Designing a minibinder for ribosomal protein bL21

An arginine on a loop, next to a proline and a tyrosine, marks this site on large ribosomal subunit protein bL21 from Candidatus Bipolaricaulota. Most of the remaining site lies on strands that mix hydrophobic and polar side chains. The binder is a helical protein of 81 residues.

Target sequence: MYAVVEIGGKQYRVEAEAEIVHELLPTVNVGDKVTFDRVLLVRNGAGVEVGRPYLTGVKVVGEVMESGRGPKVIIRRFAPKKGYRRKKGHRQPYMRTRILAIEKG

Starting binder: RRARRYVEALGVDDPRSRLVLTEILEAALEELEAAGSRRARRAVFERAEENLRSVLETAGGRYPSARRLRRVLRRMFEENQ

The predicted pose of the binder on its target:
């Protein structure tokens, strides 16, 4: 059984015991349980249940394992003119979350 | 994933819908492998079409016509027999 959830405008395929890496959730800390209720799709066996856009009565429960920053990304101006300000590097904050359960009901 | 080329063929502008569309088509392919009759194959096709349409209508971006959607589905079903 697996689901597709929306987190921060991105979609993730999830199943119990899997881990996903997603954008930082500012209200959640490492070790916290988190509930993802924006469930787009659930598959159990042959058929799929598809939300419009989200399924009701379905949520995905996880536990935050890690929070950090991704690789440094430089926002480029491909051929910048001299005299304009430089861009600094940016690292996207992320969380790694272990999926505990897909709960229906 | 077998479905990815067909998701691309739908011409969907919103990349955020691609995973859900991929999973719908992957499920349809698996159901098609299990279908033992023309009636069962038709039912798989109709469910996949309805699910694709539902997702695309709620996405809010540009989406394929009903005719294009059905054409891509027919192609997928023919190529994966």
């Amino acid at each position: 059984m697996y689901a597709v959830v929306e987190i921060g405008g991105k979609q993730y395929r999830v199943e119990a015991e899997a881990e996903i890496v997603h954008e930082l959730l500012p209200t959640v800390n490492v070790g916290d349980k988190v509930t993802f209720d924006r469930v787009l799709l659930v598959r159990n066996g042959a058929g799929v249940e598809v939300g419009r856009p989200y399924l009701t009565g379905v949520k995905v429960v996880g536990e935050v394992m890690e929070s950090g920053r991704g690789p440094k990304v430089i926002i480029r101006r491909f051929a910048p003119k001299k005299g304009y300000r430089r861009k600094k590097g940016h690292r996207q904050p992320y969380m790694r979350t272990r999926i505990l359960a897909i709960e229906k009901g | 994933r077998r479905a990815r080329r067909y998701v691309e063929a739908l011409g969907v502008d919103d990349p955020r819908s691609r995973l859900v569309l991929t999973e719908i088509l992957e499920a349809a392919l698996e159901e098609l492998e299990a279908a033992g009759s023309r009636r069962a194959r038709r039912a798989v096709f109709e469910r996949a079409e309805e699910n694709l349409r539902s997702v695309l209508e709620t996405a809010g971006g540009r989406y394929p016509s009903a005719r294009r959607l059905r054409r891509v589905l027919r192609r997928m079903f023919e190529e994966n027999q």

Every structure here is predicted, and each verdict on binding is computed from those structures rather than measured. Each round mutates the running best, which at first is the starting binder.

1. Binder V20, on helix 2, rests against target V4, Q11 and L40 and has a backbone hydrogen bond with Q11. Is the V20N variant predicted to bind less or more avidly than the running best? Result: Much less avidly. The binder can no longer be placed reliably on the target, probably because a polar amide is costly to bury against hydrophobic side chains. V20 stays.

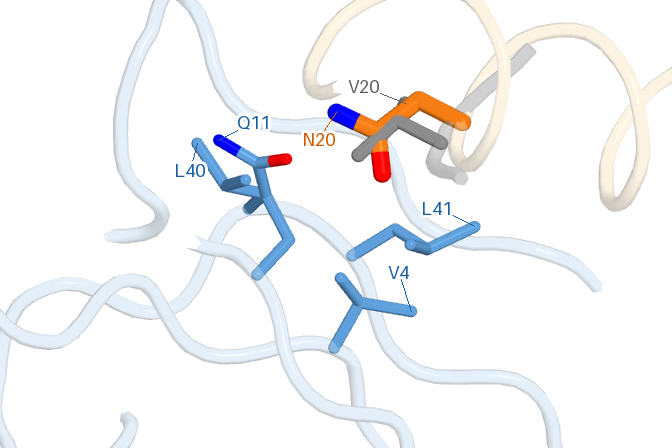
V20N is shown with the old side chain in gray, the new one in orange, and target V4, Q11, L40 and L41 in blue. Throughout, dashed lines are the polar contacts of just the one model drawn; only those that persist from model to model count as bonds in the text.

2. Binder S17, on helix 2, only grazes target Q11. Is computed binding worse or better with S17Q? Result: Neither; it is about the same. Glutamine also just brushes Q11, which suggests a peripheral position, and the mutation is not kept.

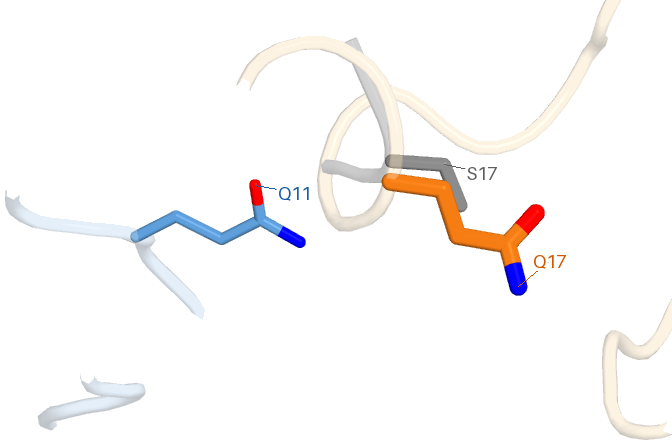
S17Q is shown beside target Q11.

3. Binder R1, in a loop, lies near the like charge of target R13. Binder R16, on helix 2, touches target G9 and has a backbone hydrogen bond with Q11. Would R1Q/R16M tighten or loosen the modelled grip? Result: Loosen it, so both are dropped. Q1 hardly reaches target R13, and M16 lies against target E6, Q11 and L40, while binder L19 and V20 lose some contacts. Disturbing helix 2 may outweigh any relief of repulsion, but the two effects cannot be separated.

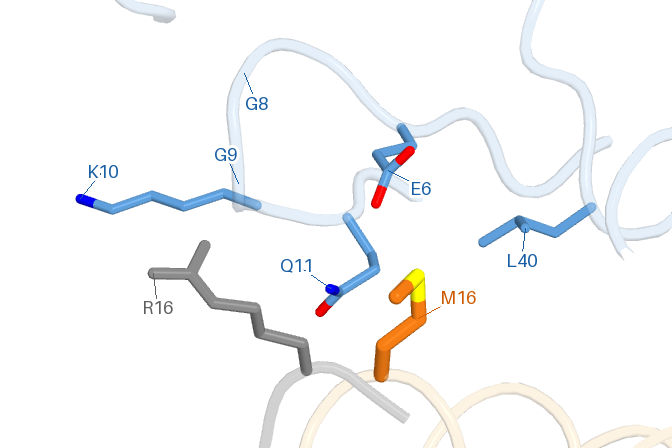
R16M is shown with target E6, G9, Q11, L40 and their neighbours.

4. Binder E50, on helix 3, forms a salt bridge with target R52. True or false: E50I would boost predicted affinity. Result: False; it stays roughly level, and E50 remains. Isoleucine makes no lasting contact with the target, so the bridge seems to be worth little, as is common for charge pairs exposed to water.

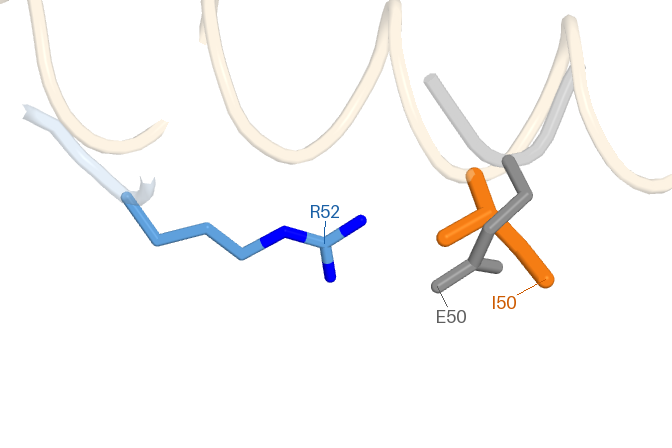
E50I is shown beside target R52.

5. Binder V20 sits against target V4, Q11 and L40. On helix 3, binder N51 leans on target V50, which binder V55 only skims. Could V20W/N51F/V55F cost the binder some of its predicted grip? Result: Yes, a great deal, and the set is discarded. No dependable bound arrangement emerges. The aromatic rings may overcrowd the interface, though no single one can be blamed.

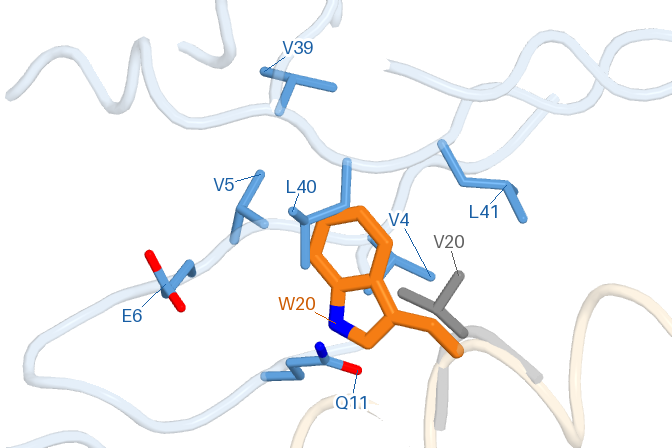
V20W is overlaid on the earlier design's pose, among target residues including V4, Q11, L40 and L41.

6. Binder D30 would be a shorter version of the present E30, which sits on helix 2 and forms a salt bridge with target R43. Is the E30D variant expected to bind less or more avidly? Result: More avidly, and it becomes the running best. Aspartate keeps the bridge and also nestles against R43, although binder V20 loses touch with target V4. The shorter side chain may hold the charge pair with less flexibility to give up.

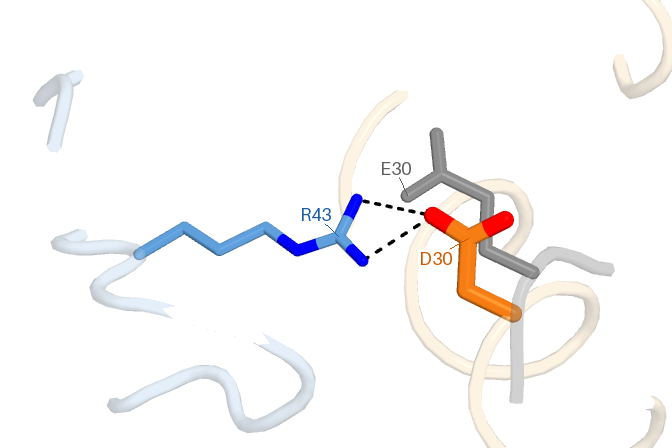
E30D is shown beside target R43.

7. Binder V20 now touches target Q11 and L41 and retains its backbone hydrogen bond, while A34, farther along helix 2, has no regular partner. Is predicted binding worse or better with V20L/A34Q? Result: Better, and both are carried forward. L20 gives up target Q11 but reaches V4, L40 and L41, and Q34 only brushes target A46. Fuller coverage of this hydrophobic patch is the likelier cause, though neither mutation is tested alone.

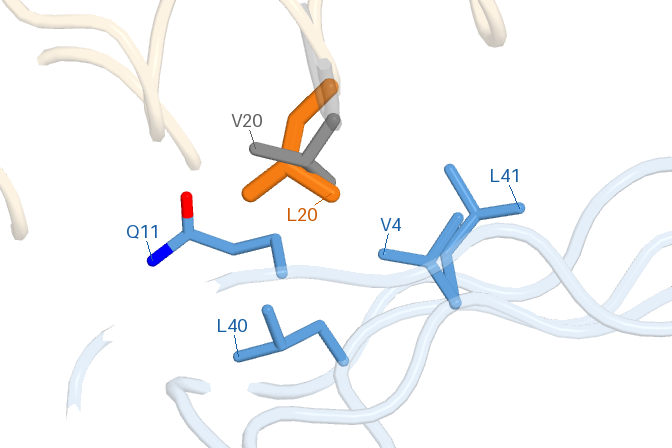
V20L is shown with target V4, Q11, L40 and L41.

8. Binder E23, on helix 2, lies against target Y2 and L41, hydrogen bonds to Y2 and now forms a salt bridge with R13. Binder loop residues A59 and G60 have no stable target contacts. Would E23I/A59K/G60L tighten or loosen the computed grip? Result: Loosen it, so none is kept. I23 still touches target Y2 and L41 but makes neither polar bond, and the loop positions remain unengaged. Losing the carboxylate is a plausible cause.

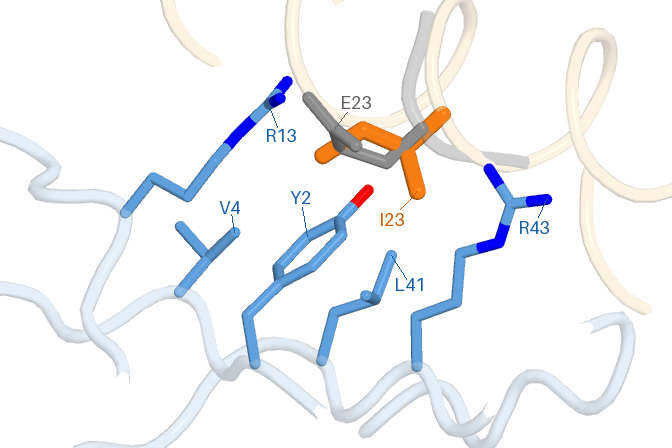
E23I is shown with target Y2, V4, R13, L41 and R43.

9. Binder E23 therefore still links target Y2 and R13. True or false: E23S would raise predicted affinity. Result: False; it goes down, and E23 stays. Serine touches target Y2 and L41 and hydrogen bonds to R13, but the salt bridge and the hydrogen bond to Y2 are gone. This single mutation suggests that polarity is insufficient without glutamate's charge or reach.

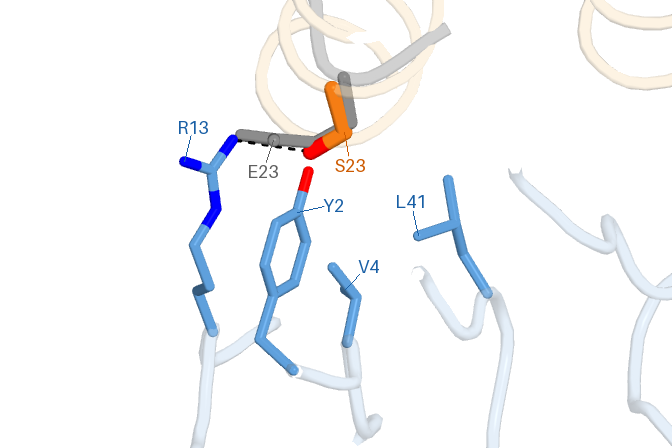
E23S is shown with target Y2, V4, R13 and L41.

10. Binder E23 bonds with target Y2 and R13, and binder E50 pairs with target R52. Could E23Y/E50D cost some of the modelled grip? Result: Yes, it loosens, and the pair is dropped. Y23 spreads over target Y2, V4, R13 and L41 without glutamate's polar bonds, while D50 keeps its bridge. Since position 50 tolerates even isoleucine, suspicion falls on Y23.

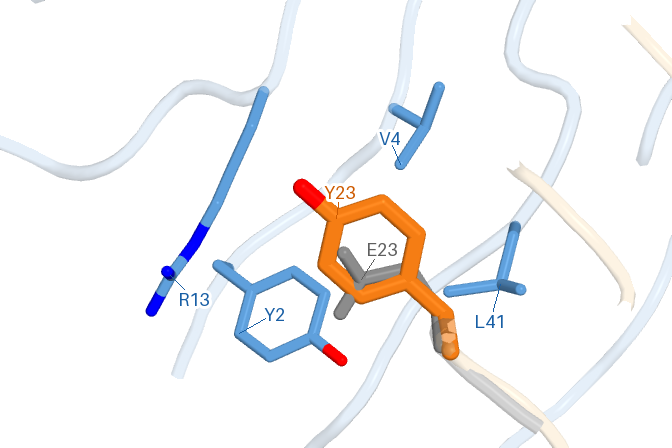
E23Y is shown with target Y2, V4, R13 and L41.

11. Binder L19, on helix 2, now touches only target Q11. Binder S54, on helix 3, hydrogen bonds to target R52, and binder G60 has no lasting partner. Is L19F/S54T/G60L predicted to bind less or more avidly? Result: More avidly, and all three join the running best. F19 covers target V4 and Q11, T54 trades the hydrogen bond for close contact with target V50 and R52, and L60 stays unengaged. Binder R16 gains a hydrogen bond to target Y54, and binder E57 and T58 engage target R52, though helix 2 loses some packing. A better fit at 19, 54 or both could explain the gain.

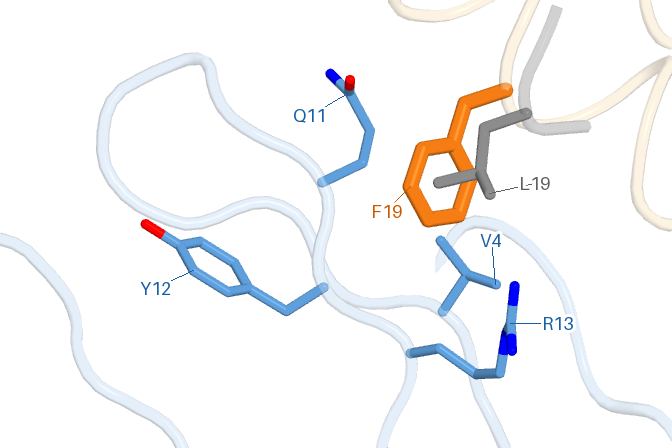
L19F is shown with target V4, Q11, Y12 and R13.

12. Binder R1 remains near target R13, and binder D30 forms a salt bridge with target R43. Is computed binding worse or better with R1K/D30A? Result: Worse, so neither is kept. K1 preserves the like-charge encounter, while A30 scarcely reaches target R43. The lost bridge is the more likely reason, although it is not isolated here.

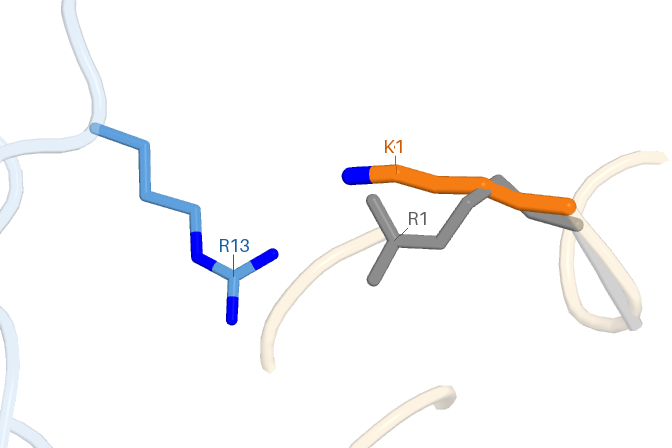
R1K is shown beside target R13.

13. Binder F19 lies over target V4 and Q11. Would F19S tighten or loosen the predicted grip? Result: Loosen it, and F19 stays. Serine holds on to target Q11 but loses V4, suggesting that a large hydrophobic side chain here helps cover the strand surface.

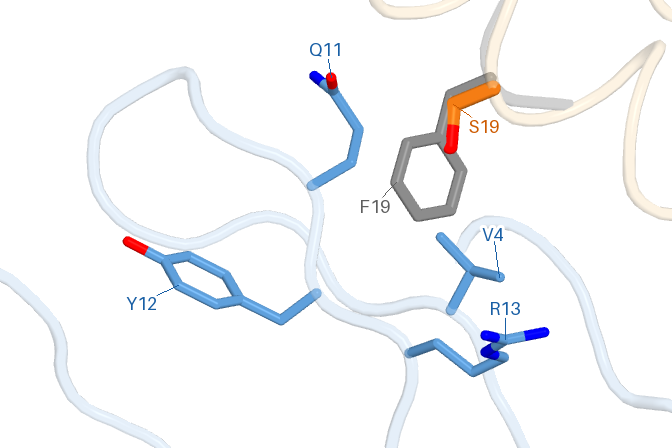
F19S is shown with target V4, Q11, Y12 and R13.

14. Binder F19 and L20 together cover target V4, Q11, L40 and L41, and binder I24, also on helix 2, meets target V50. True or false: F19V/L20F/I24D would boost expected affinity. Result: False; it falls sharply, and the set is discarded. The prediction settles on no trustworthy binding position, so contacts cannot explain the loss. A charge against target V50, crowding at 20 and reduced bulk at 19 could each contribute.

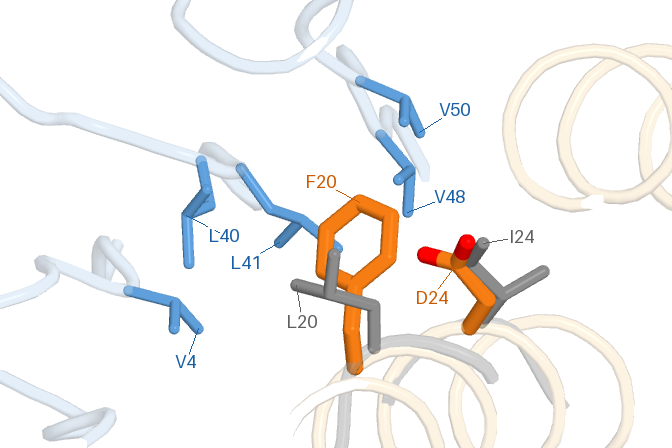
L20F and I24D are overlaid on the earlier design's pose, with target V4, L40, L41, V48 and V50.

15. Binder T54 sits against target V50 and R52. Could T54W cost the binder some of its computed grip? Result: Yes, it loosens greatly, and T54 stays. Tryptophan touches target R52 and P53 but leaves V50. Binder L20 also loses target V4 and L41, and binder R16 loses its hydrogen bond to target Y54. The bulky ring probably levers helix 2 out of its seat.

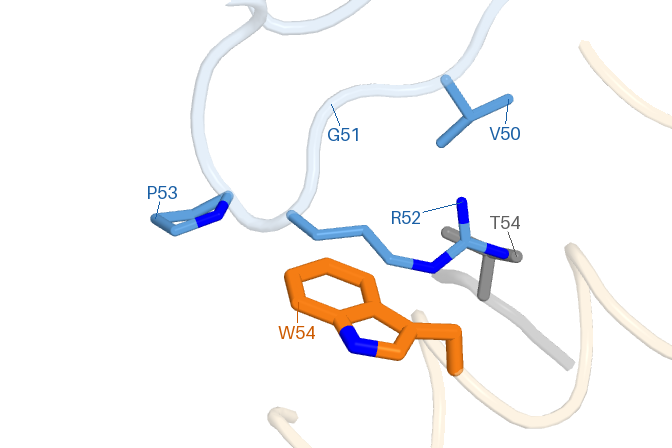
T54W is shown with target V50, G51, R52 and P53.

16. Binder E23 bonds with target Y2 and R13, while binder T58, on helix 3, rests on target R52 and P53. Is the E23Y/T58K variant modelled to bind less or more avidly? Result: Less avidly, so it is dropped. Y23 touches target Y2, V4 and R13 without the polar bonds, K58 finds no consistent partner, and binder R16 loses target L40 and Y54. Either mutation could be responsible, and the lysine may be repelled by target R52.

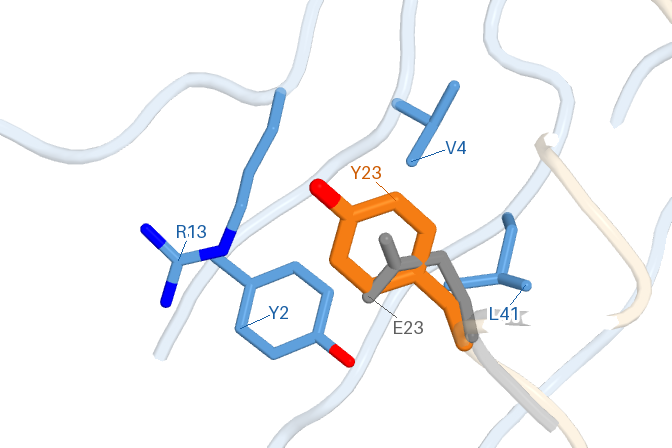
E23Y is shown among target Y2, V4, R13 and L41.

The overall best is the design from round 11, which carries L19F/V20L/E30D/A34Q/S54T/G60L. It is predicted to bind far better than the starting binder, and its interface is modelled with confidence.

Final binder: RRARRYVEALGVDDPRSRFLLTEILEAALDELEQAGSRRARRAVFERAEENLRTVLETALGRYPSARRLRRVLRRMFEENQ

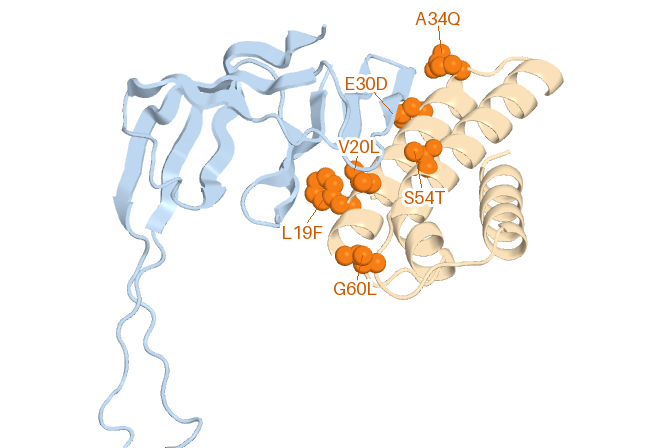
The whole final complex is shown with the target in pale blue, the binder in pale orange, and side chains that differ from the start as orange spheres.

The predictions favor a hydrophobic face on binder helix 2, with a large side chain such as phenylalanine at 19 over target V4 and Q11, leucine at 20 against target V4, L40 and L41, and isoleucine at 24 against target V50. Alongside that face they favor acids: glutamate at 23 for target Y2 and R13, and aspartate at 30 for target R43. Binder R16, which ends up bonded to target E6 and Y54, also appears worth keeping.

On helix 3, the favored design sets compact threonines at 54 and 58 against the target stretch from V50 to P53, and pairs binder E57 with target R52. Binder positions 17 and 50 seem to matter little. The predictions argue against a polar side chain at 20, a small polar one at 19, replacing the glutamate at 23, and a bulky ring at 54. Less certainly, because the evidence comes from combined mutations, they also disfavor aromatics at 20, a charge at 24 and removing the acid at 30.